Client: The site on my target, an antitoxin SocA-like Panacea domain-containing protein from Euryarchaeota, features an aspartate set in a strikingly acidic stretch of helix. My binder is a nanobody.

Target sequence: MAQEFHDENDLKTIEYLILLILGKAGGEISVLHLQKIFFFLWKFHPEVRKLLEFVPHLKGPFSDDLDDSIKNPLYVVGCWKYLPPKNKSQAERAKGGYLVITDKGRETYKKLIEGLRKKALEDKDALALISAVELIVPLYSKLSWDELLFLLYTDETNKEYSIKSELSRDILKNAESIVNRLVRKGVITEDMKDALIQRAKNARWII

Starting nanobody: QVQLVESGGGLVQPGRSLRLSCAASGYTLSTYRVAWYRQAPGKQRELVASISSRSRGLYADSVKGRFTISRDNGKNTVYLQMNSLKPEDTAVYYCNVPVDGYWGQGTQVTVSS

Co-folded model of the target and the binder:
């Protein structure tokens, strides 16, 4: 059963969080990246956890309500466009399409971030949320689809979300190539490679 | 050409019911959120209810418990059932697809003794 929204404020908050993430990502983000960034915020922020449910899915953790808000905004209308996947390749299908910010969206984002920063001066939850967004969005948005899912699937706390994903087996089989790219991107250090490869082997056995 | 056509408005006494319909042509509603707005004379347009692509309803506080939004994708139509109508519900009611900016022409609802 999909989670129901019965509160205008909850739906409005989700739509503004989408814009916040999109703006922080530089104005373009894939649905995959947006879903996984939102999943991160959901795991660690009670105020986000109240808004959505995430379930296991073929592409890792997924929220149907978030997907609907991405494609069918009610309150933050005209601030982004949804574009479908560019082609049928595995990479494009995994991404699930893109959001691209509009001029109205850039203007709305500027007001949103300014207001949130002022609120953070007095509200610890707002401070924690904006700090997390400022840290995780740039990091995740620079990762390819398979690098992002690799980091997700090698985290033991996410085990239940990898069980239904056909992509998890392929990604974990390619662990050495992915880890080498993560080192070149400065996401991990050279001496972390063996530990991450071992975690991928352990995750693959459990799957 | 996309058209949204509202129907079912009229003059009714307080406490009675009306059912509004929004039928679409040239546009398939099934994967889109559809909203009802209303505008009373001299006032700004306000959200009344919306229904998600998964048939979940969202309602303004002023109409909760009295109004019900629903959809019939086979007829490409969204409905607003309005029960226990009050004079304050008097307005022109508009059907809208927010993401694409489509609006109907509106249907008048008047609640009066």
């Amino acid at each position: 059963m999909a989670q129901e929204f019965h509160d205008e404020n909850d739906l409005k908050t989700i739509e503004y969080l989408i814009l916040l993430i999109l703006g922080k990502a530089g104005g373009e983000i894939s649905v995959l990246h947006l879903q996984k960034i939102f999943f991160f915020l959901w795991k660690f922020h009670p105020e986000v956890r109240k808004l959505l449910e995430f379930v296991p899915h073929l592409k890792g953790p997924f929220s149907d309500d978030l997907d609907d808000s991405i494609k069918n905004p009610l309150y933050v209308v005209g601030c982004w466009k949804y574009l479908p996947p560019k082609n049928k390749s595995q990479a494009e299908r995994a991404k699930g399409g893109y959001l691209v910010i509009t001029d109205k969206g850039r203007e709305t984002y500027k007001k949103l971030i300014e207001g949130l920063r002022k609120k953070a001066l007095e509200d610890k939850d707002a401070l924690a949320l904006i700090s997390a967004v400022e840290l995780i969005v740039p990091l995740y948005s620079k990762l390819s689809w398979d690098e992002l899912l690799f980091l997700l699937y090698t985290d033991e706390t996410n085990k239940e979300y990898s069980i239904k994903s056909e992509l998890s087996r392929d990604i974990l089989k390619n662990a050495e190539s992915i880890v080498n790219r993560l080192v070149r991107k400065g996401v991990i250090t050279e001496d972390m490679k063996d530990a991450l490869i071992q975690r991928a082997k352990n995750a693959r056995w459990i799957i | 050409q996309v058209q949204l056509v509202e129907s079912g408005g009229g003059l009714v006494q307080p406490g009675r019911s009306l059912r509004l319909s929004c039928a679409a042509s040239g546009y398939t509603l099934s994967t889109y959120r559809v909203a009802w707005y209303r505008q009373a004379p001299g006032k700004q347009r306000e959200l009344v209810a919306s229904i998600s692509s998964r048939s979940r309803g969202l309602y303004a506080d002023s109409v909760k418990g009295r109004f019900t939004i629903s959809r019939d994708n086979g007829k490409n139509t969204v409905y607003l059932q309005m029960n226990s109508l009050k004079p304050e519900d008097t307005a022109v009611y508009y059907c809208n697809v927010p993401v694409d900016g489509y609006w109907g022409q509106g249907t008048q609802v008047t609640v009066s003794s």

How do they meet?

Consultant: That aspartate is target D68, numbering each chain sequentially rather than by an antibody scheme. It forms a salt bridge with binder R33, while binder R54 and R56 pair with target D64 and D65. The nanobody also covers the target loop from N72 to Y75 and reaches the target's N-terminal segment. All structures and outcomes here are predictions, not measurements, and may be mistaken.

Client: The first trial is G57L in the binder's CDR2, where the glycine just grazes target F5 and H6. What happens?

Consultant: It ranks far lower than the start, with no reliable binding pose. There may be too little room for leucine beside the target's N-terminal loop.

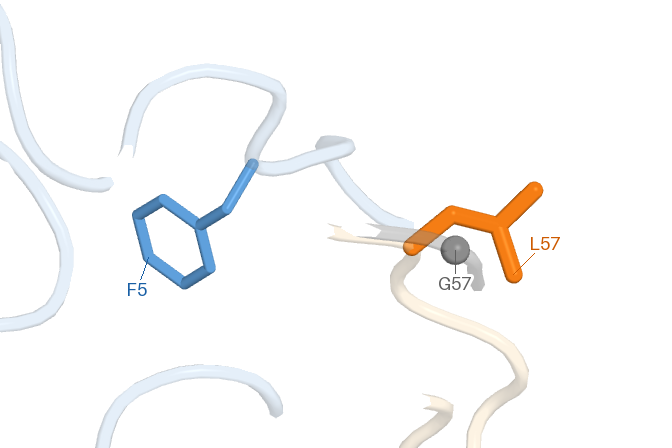
G57L near target F5, with the old residue gray, the new one orange and the target blue. Throughout, dashed lines are the polar contacts of just the one model drawn; the description keeps to bonds found in a majority of the models.

Client: What about S53R/R56N/L58P/P98Y? Binder S53 hydrogen-bonds to target D68, R56 contacts target E4 and D65, L58 lies against target H6, D7, E8 and Y75, and P98 rests on target L74.

Consultant: The combination underperforms badly in silico, and its placement is uncertain. Proline could distort CDR2, but no single substitution can be blamed.

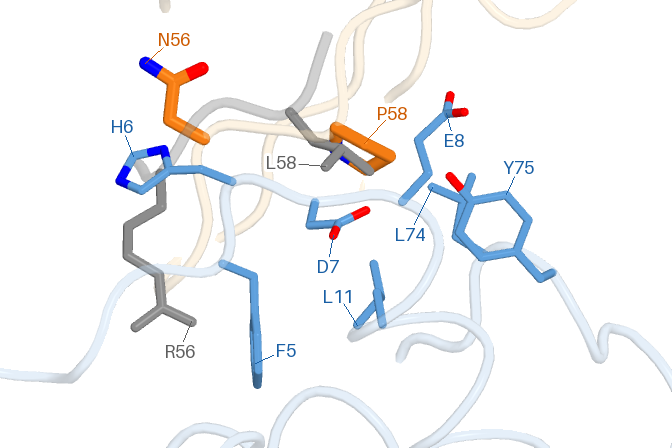
L58P and R56N, with target residues including H6, D7, E8 and Y75.

Client: And S53G alone, removing the hydroxyl that bonds to target D68?

Consultant: It ranks about level, so the start remains the working design. The glycine bonds to target D68 through its backbone, and binder R54 also settles against that aspartate, which may compensate for the hydroxyl.

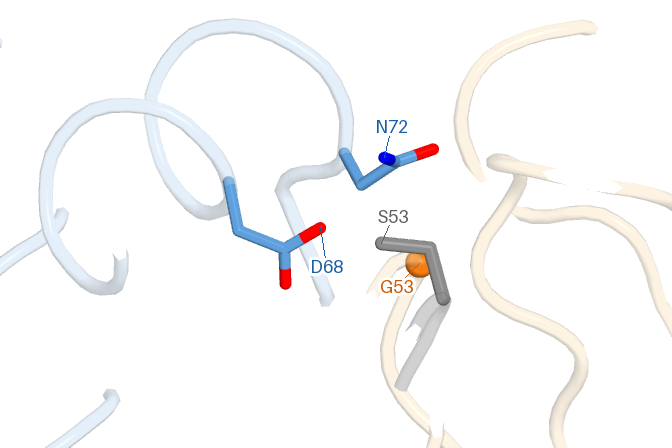
S53G beside target D68 and N72.

Client: In CDR3, P98G removes the ring resting on target L74. How does that fare?

Consultant: It outperforms the start in silico and becomes the working design. The glycine only brushes target K71 and N72, but the pose shifts. Binder R33 moves its salt bridge from target D68 to E15, binder S53 gains a backbone hydrogen bond to target D68, and binder T31 loses its bond to target N72. Removing the rigid ring plausibly lets the nanobody seat differently.

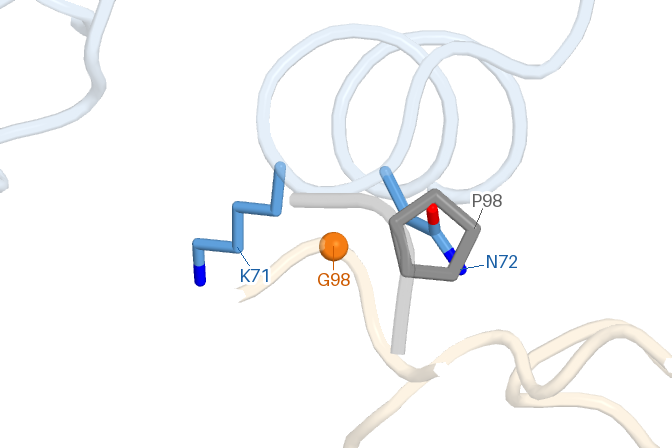
P98G beside target K71 and N72.

Client: Binder R56 leans on target E4 and pairs with target D65. What does R56P do?

Consultant: By the score it is far inferior, and no dependable pose emerges. Proline removes both the positive charge and the backbone NH while constraining the loop, and any of these could matter.

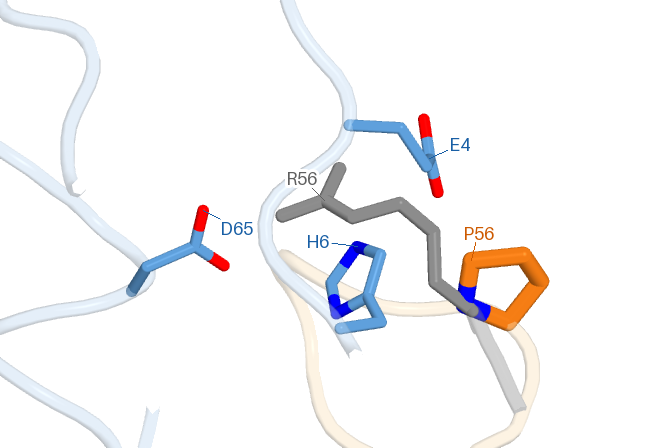
R56P with target E4, H6 and D65.

Client: Next is R33K in CDR1. The arginine pairs with target E15, lies against target D68, N72 and L74, and hydrogen-bonds with that asparagine.

Consultant: Lysine ranks far lower, leaving the complex poorly defined. Charge alone is apparently insufficient. Arginine's flat guanidinium group can donate hydrogen bonds in several directions, which lysine's amine probably cannot match here.

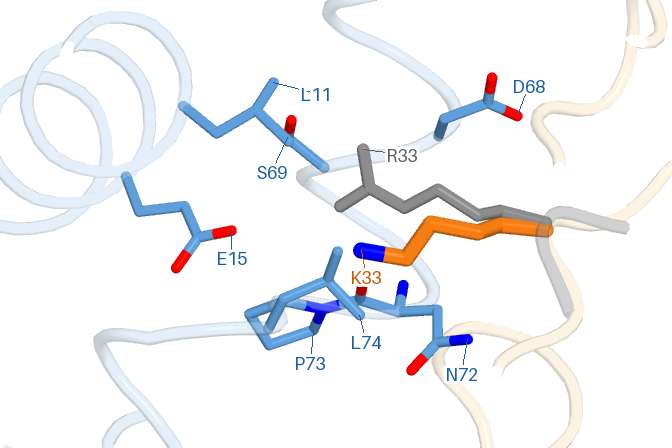
R33K with target E15, D68, N72 and L74.

Client: How about S53L? The serine now bonds to target D68 through both side chain and backbone.

Consultant: It underperforms by a wide margin in silico, without a trustworthy pose. A likely cost is placing a greasy side chain among carboxylates that prefer water or polar partners.

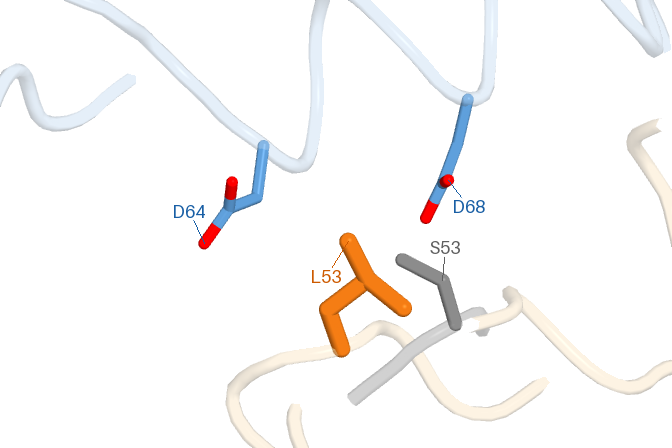
S53L beside target D64 and D68.

Client: And S53R, replacing that same serine at target D68?

Consultant: This ranks higher, so the working design now carries S53R/P98G. The arginine keeps the backbone bond to target D68, stretches along target D64, D67 and D68, and forms salt bridges with D67 and D68. Its charge seems to suit the acidic helix, which suggests that leucine's problem is chemistry more than size.

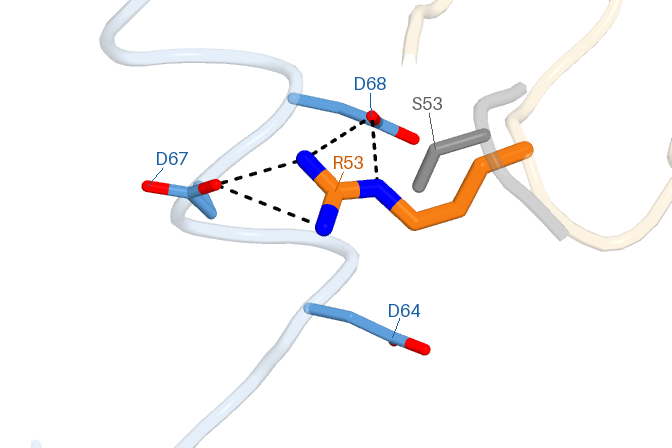
S53R with target D64, D67 and D68.

Client: Binder G57 has no persistent target contact at this point. What comes of G57A?

Consultant: The ranking is essentially unchanged, and the substitution is not kept. Alanine finds no lasting contact either, though binder N96 gains a backbone hydrogen bond to target N72. A methyl group appears tolerable here.

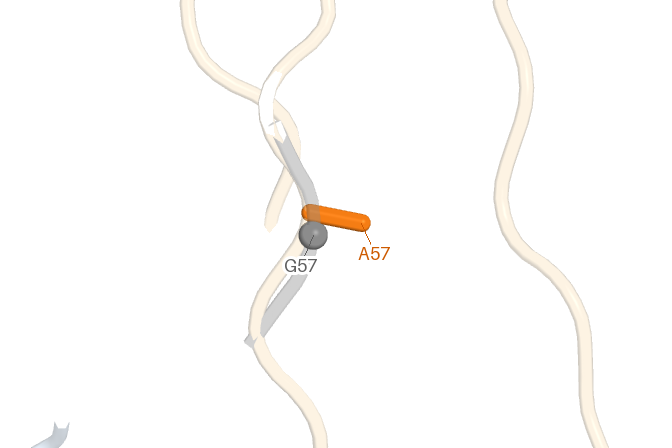
G57A, with no target residue near enough to draw.

Client: Binder L58 now sits against target D7 and L11. What about L58T?

Consultant: It is roughly tied by the score, so leucine stays. Threonine touches target H6 and L11, binder G57 makes a main-chain hydrogen bond with target H6, and binder Y59 meets target F5. These gains may offset the smaller hydrophobic surface.

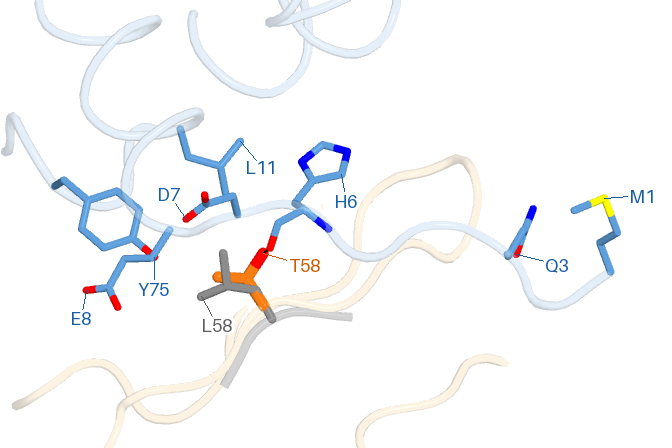
L58T with target residues including H6, D7, E8 and L11.

Client: Then comes R53G/R54F/G57A/D100E. Binder R53 pairs with target D67 and D68, R54 touches target D64, and binder G57 and D100 have no stable contacts.

Consultant: That set ranks far below the working design and cannot be placed with confidence. Stripping both arginines from the face that meets the acidic helix is a plausible cause, though the trial does not isolate it.

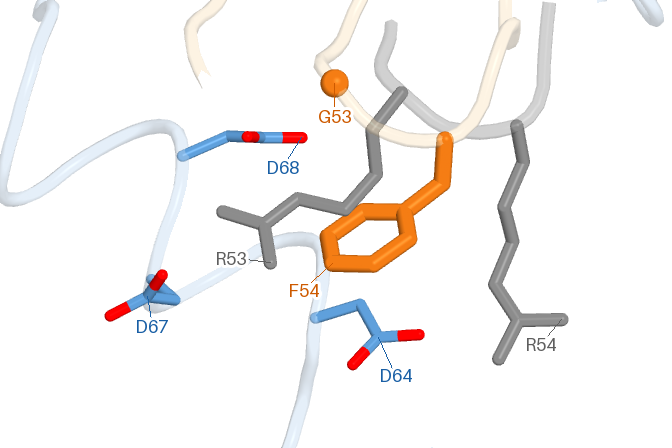
R53G and R54F with target D64, D67 and D68.

Client: What of S30G/R53S/L58I/G98P? Binder S30 has no regular partner, R53 engages the target's aspartates, L58 touches target D7 and L11, and the G98 backbone bonds to target N72.

Consultant: It is greatly inferior by the score, with no convincing pose. It reverses both retained substitutions, which probably contributes, but S30G and L58I may share responsibility.

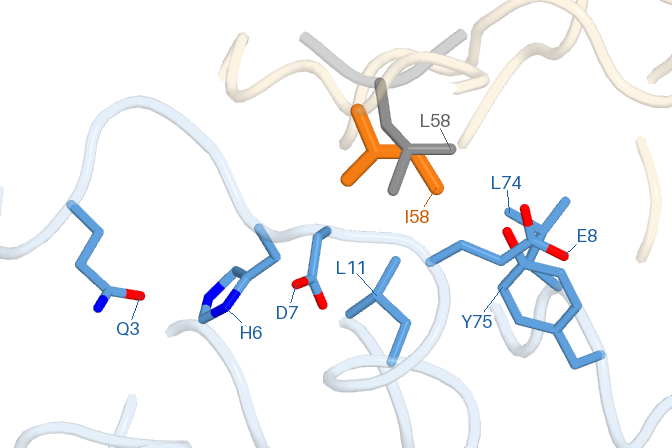
L58I with target residues including D7, E8, L11 and Y75.

Client: R33Y puts an aromatic ring where the arginine meets target E15, D68, N72 and L74. How does it compare?

Consultant: Tyrosine underperforms heavily in silico, and the binding geometry is unresolved. It is flat but uncharged, whereas lysine is charged but not flat, so this position may need both features.

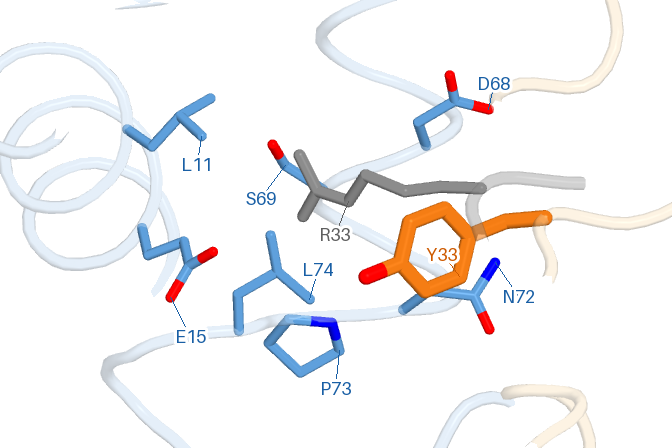
R33Y with target E15, D68, N72 and L74.

Client: And R56K/G57A/Y59N/D100N? Binder R56 touches target F5 and pairs with target D65, while the other positions lack consistent contacts.

Consultant: The set is superior by the score and is carried forward whole. K56 lies against target E4 and H6, without the salt bridge. A57 nestles against target Q3 and F5 and makes backbone-to-backbone hydrogen bonds with target E4 and H6, while binder S55 bonds to target Q3. N59 only skims target F5, and N100 has no steady partner. Strand-like pairing with the target's N-terminal loop may explain the gain, but no substitution can take sole credit, and G57A alone is neutral.

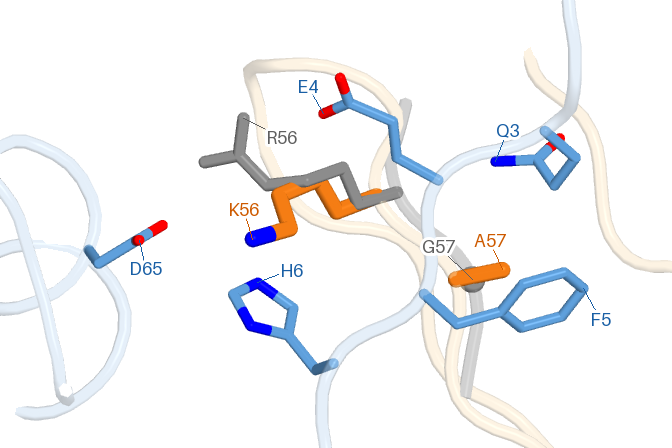
R56K and G57A with target Q3, E4, F5, H6 and D65.

Client: What does K56D do to that lysine's place against target E4 and H6?

Consultant: It ranks lower, so lysine stays. The aspartate touches target F5 but sits near the similarly charged target D65. Binder R54 gains a salt bridge to D65, yet binder S55 and A57 lose hold of target Q3, and the backbone bond to target E4 disappears. Repulsion probably unsettles the pairing.

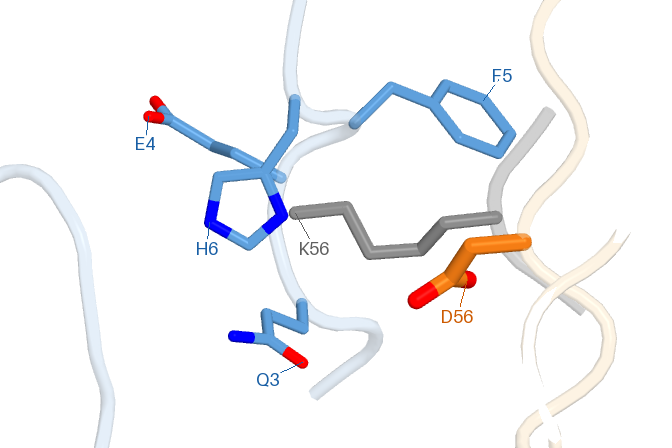
K56D with target Q3, E4, F5 and H6.

Client: Which design is best overall?

Consultant: The one carrying S53R/R56K/G57A/Y59N/P98G/D100N. It ranks far higher than the start, and its interface is predicted with confidence.

Final nanobody: QVQLVESGGGLVQPGRSLRLSCAASGYTLSTYRVAWYRQAPGKQRELVASISRRSKALNADSVKGRFTISRDNGKNTVYLQMNSLKPEDTAVYYCNVGVNGYWGQGTQVTVSS

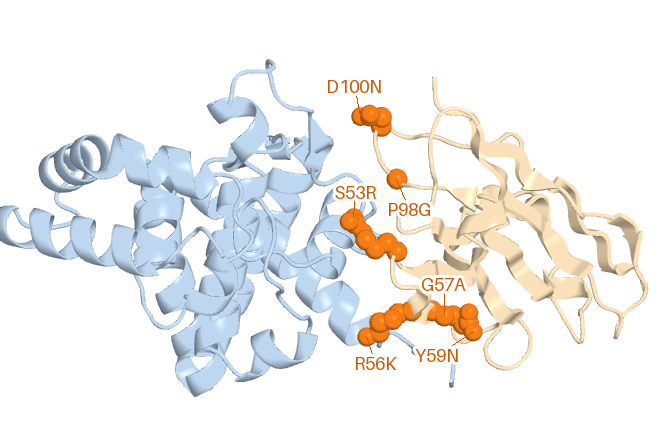
The final complex, with the target pale blue, the binder pale orange and side chains that differ from the start as orange spheres.

Client: So what does this target want from a binder?

Consultant: The predictions favor arginine at binder position 33, linking target E15 and N72, and arginine at 53, facing target D64, D67 and D68 with binder R54 alongside. They favor glycine over proline at 98, lysine over aspartate at 56, and a small residue at 57 whose backbone can pair with the target's N-terminal loop. Leucine or threonine serves at 58, against target L11. Binder L47 covers target L74 and Y75, although no trial tests it.

They argue against lysine or tyrosine at 33, leucine at 53 or 57, and proline or negative charge at 56. The modelled preference is for positive side chains toward the acidic helices and a CDR2 backbone free to lie closely along the target.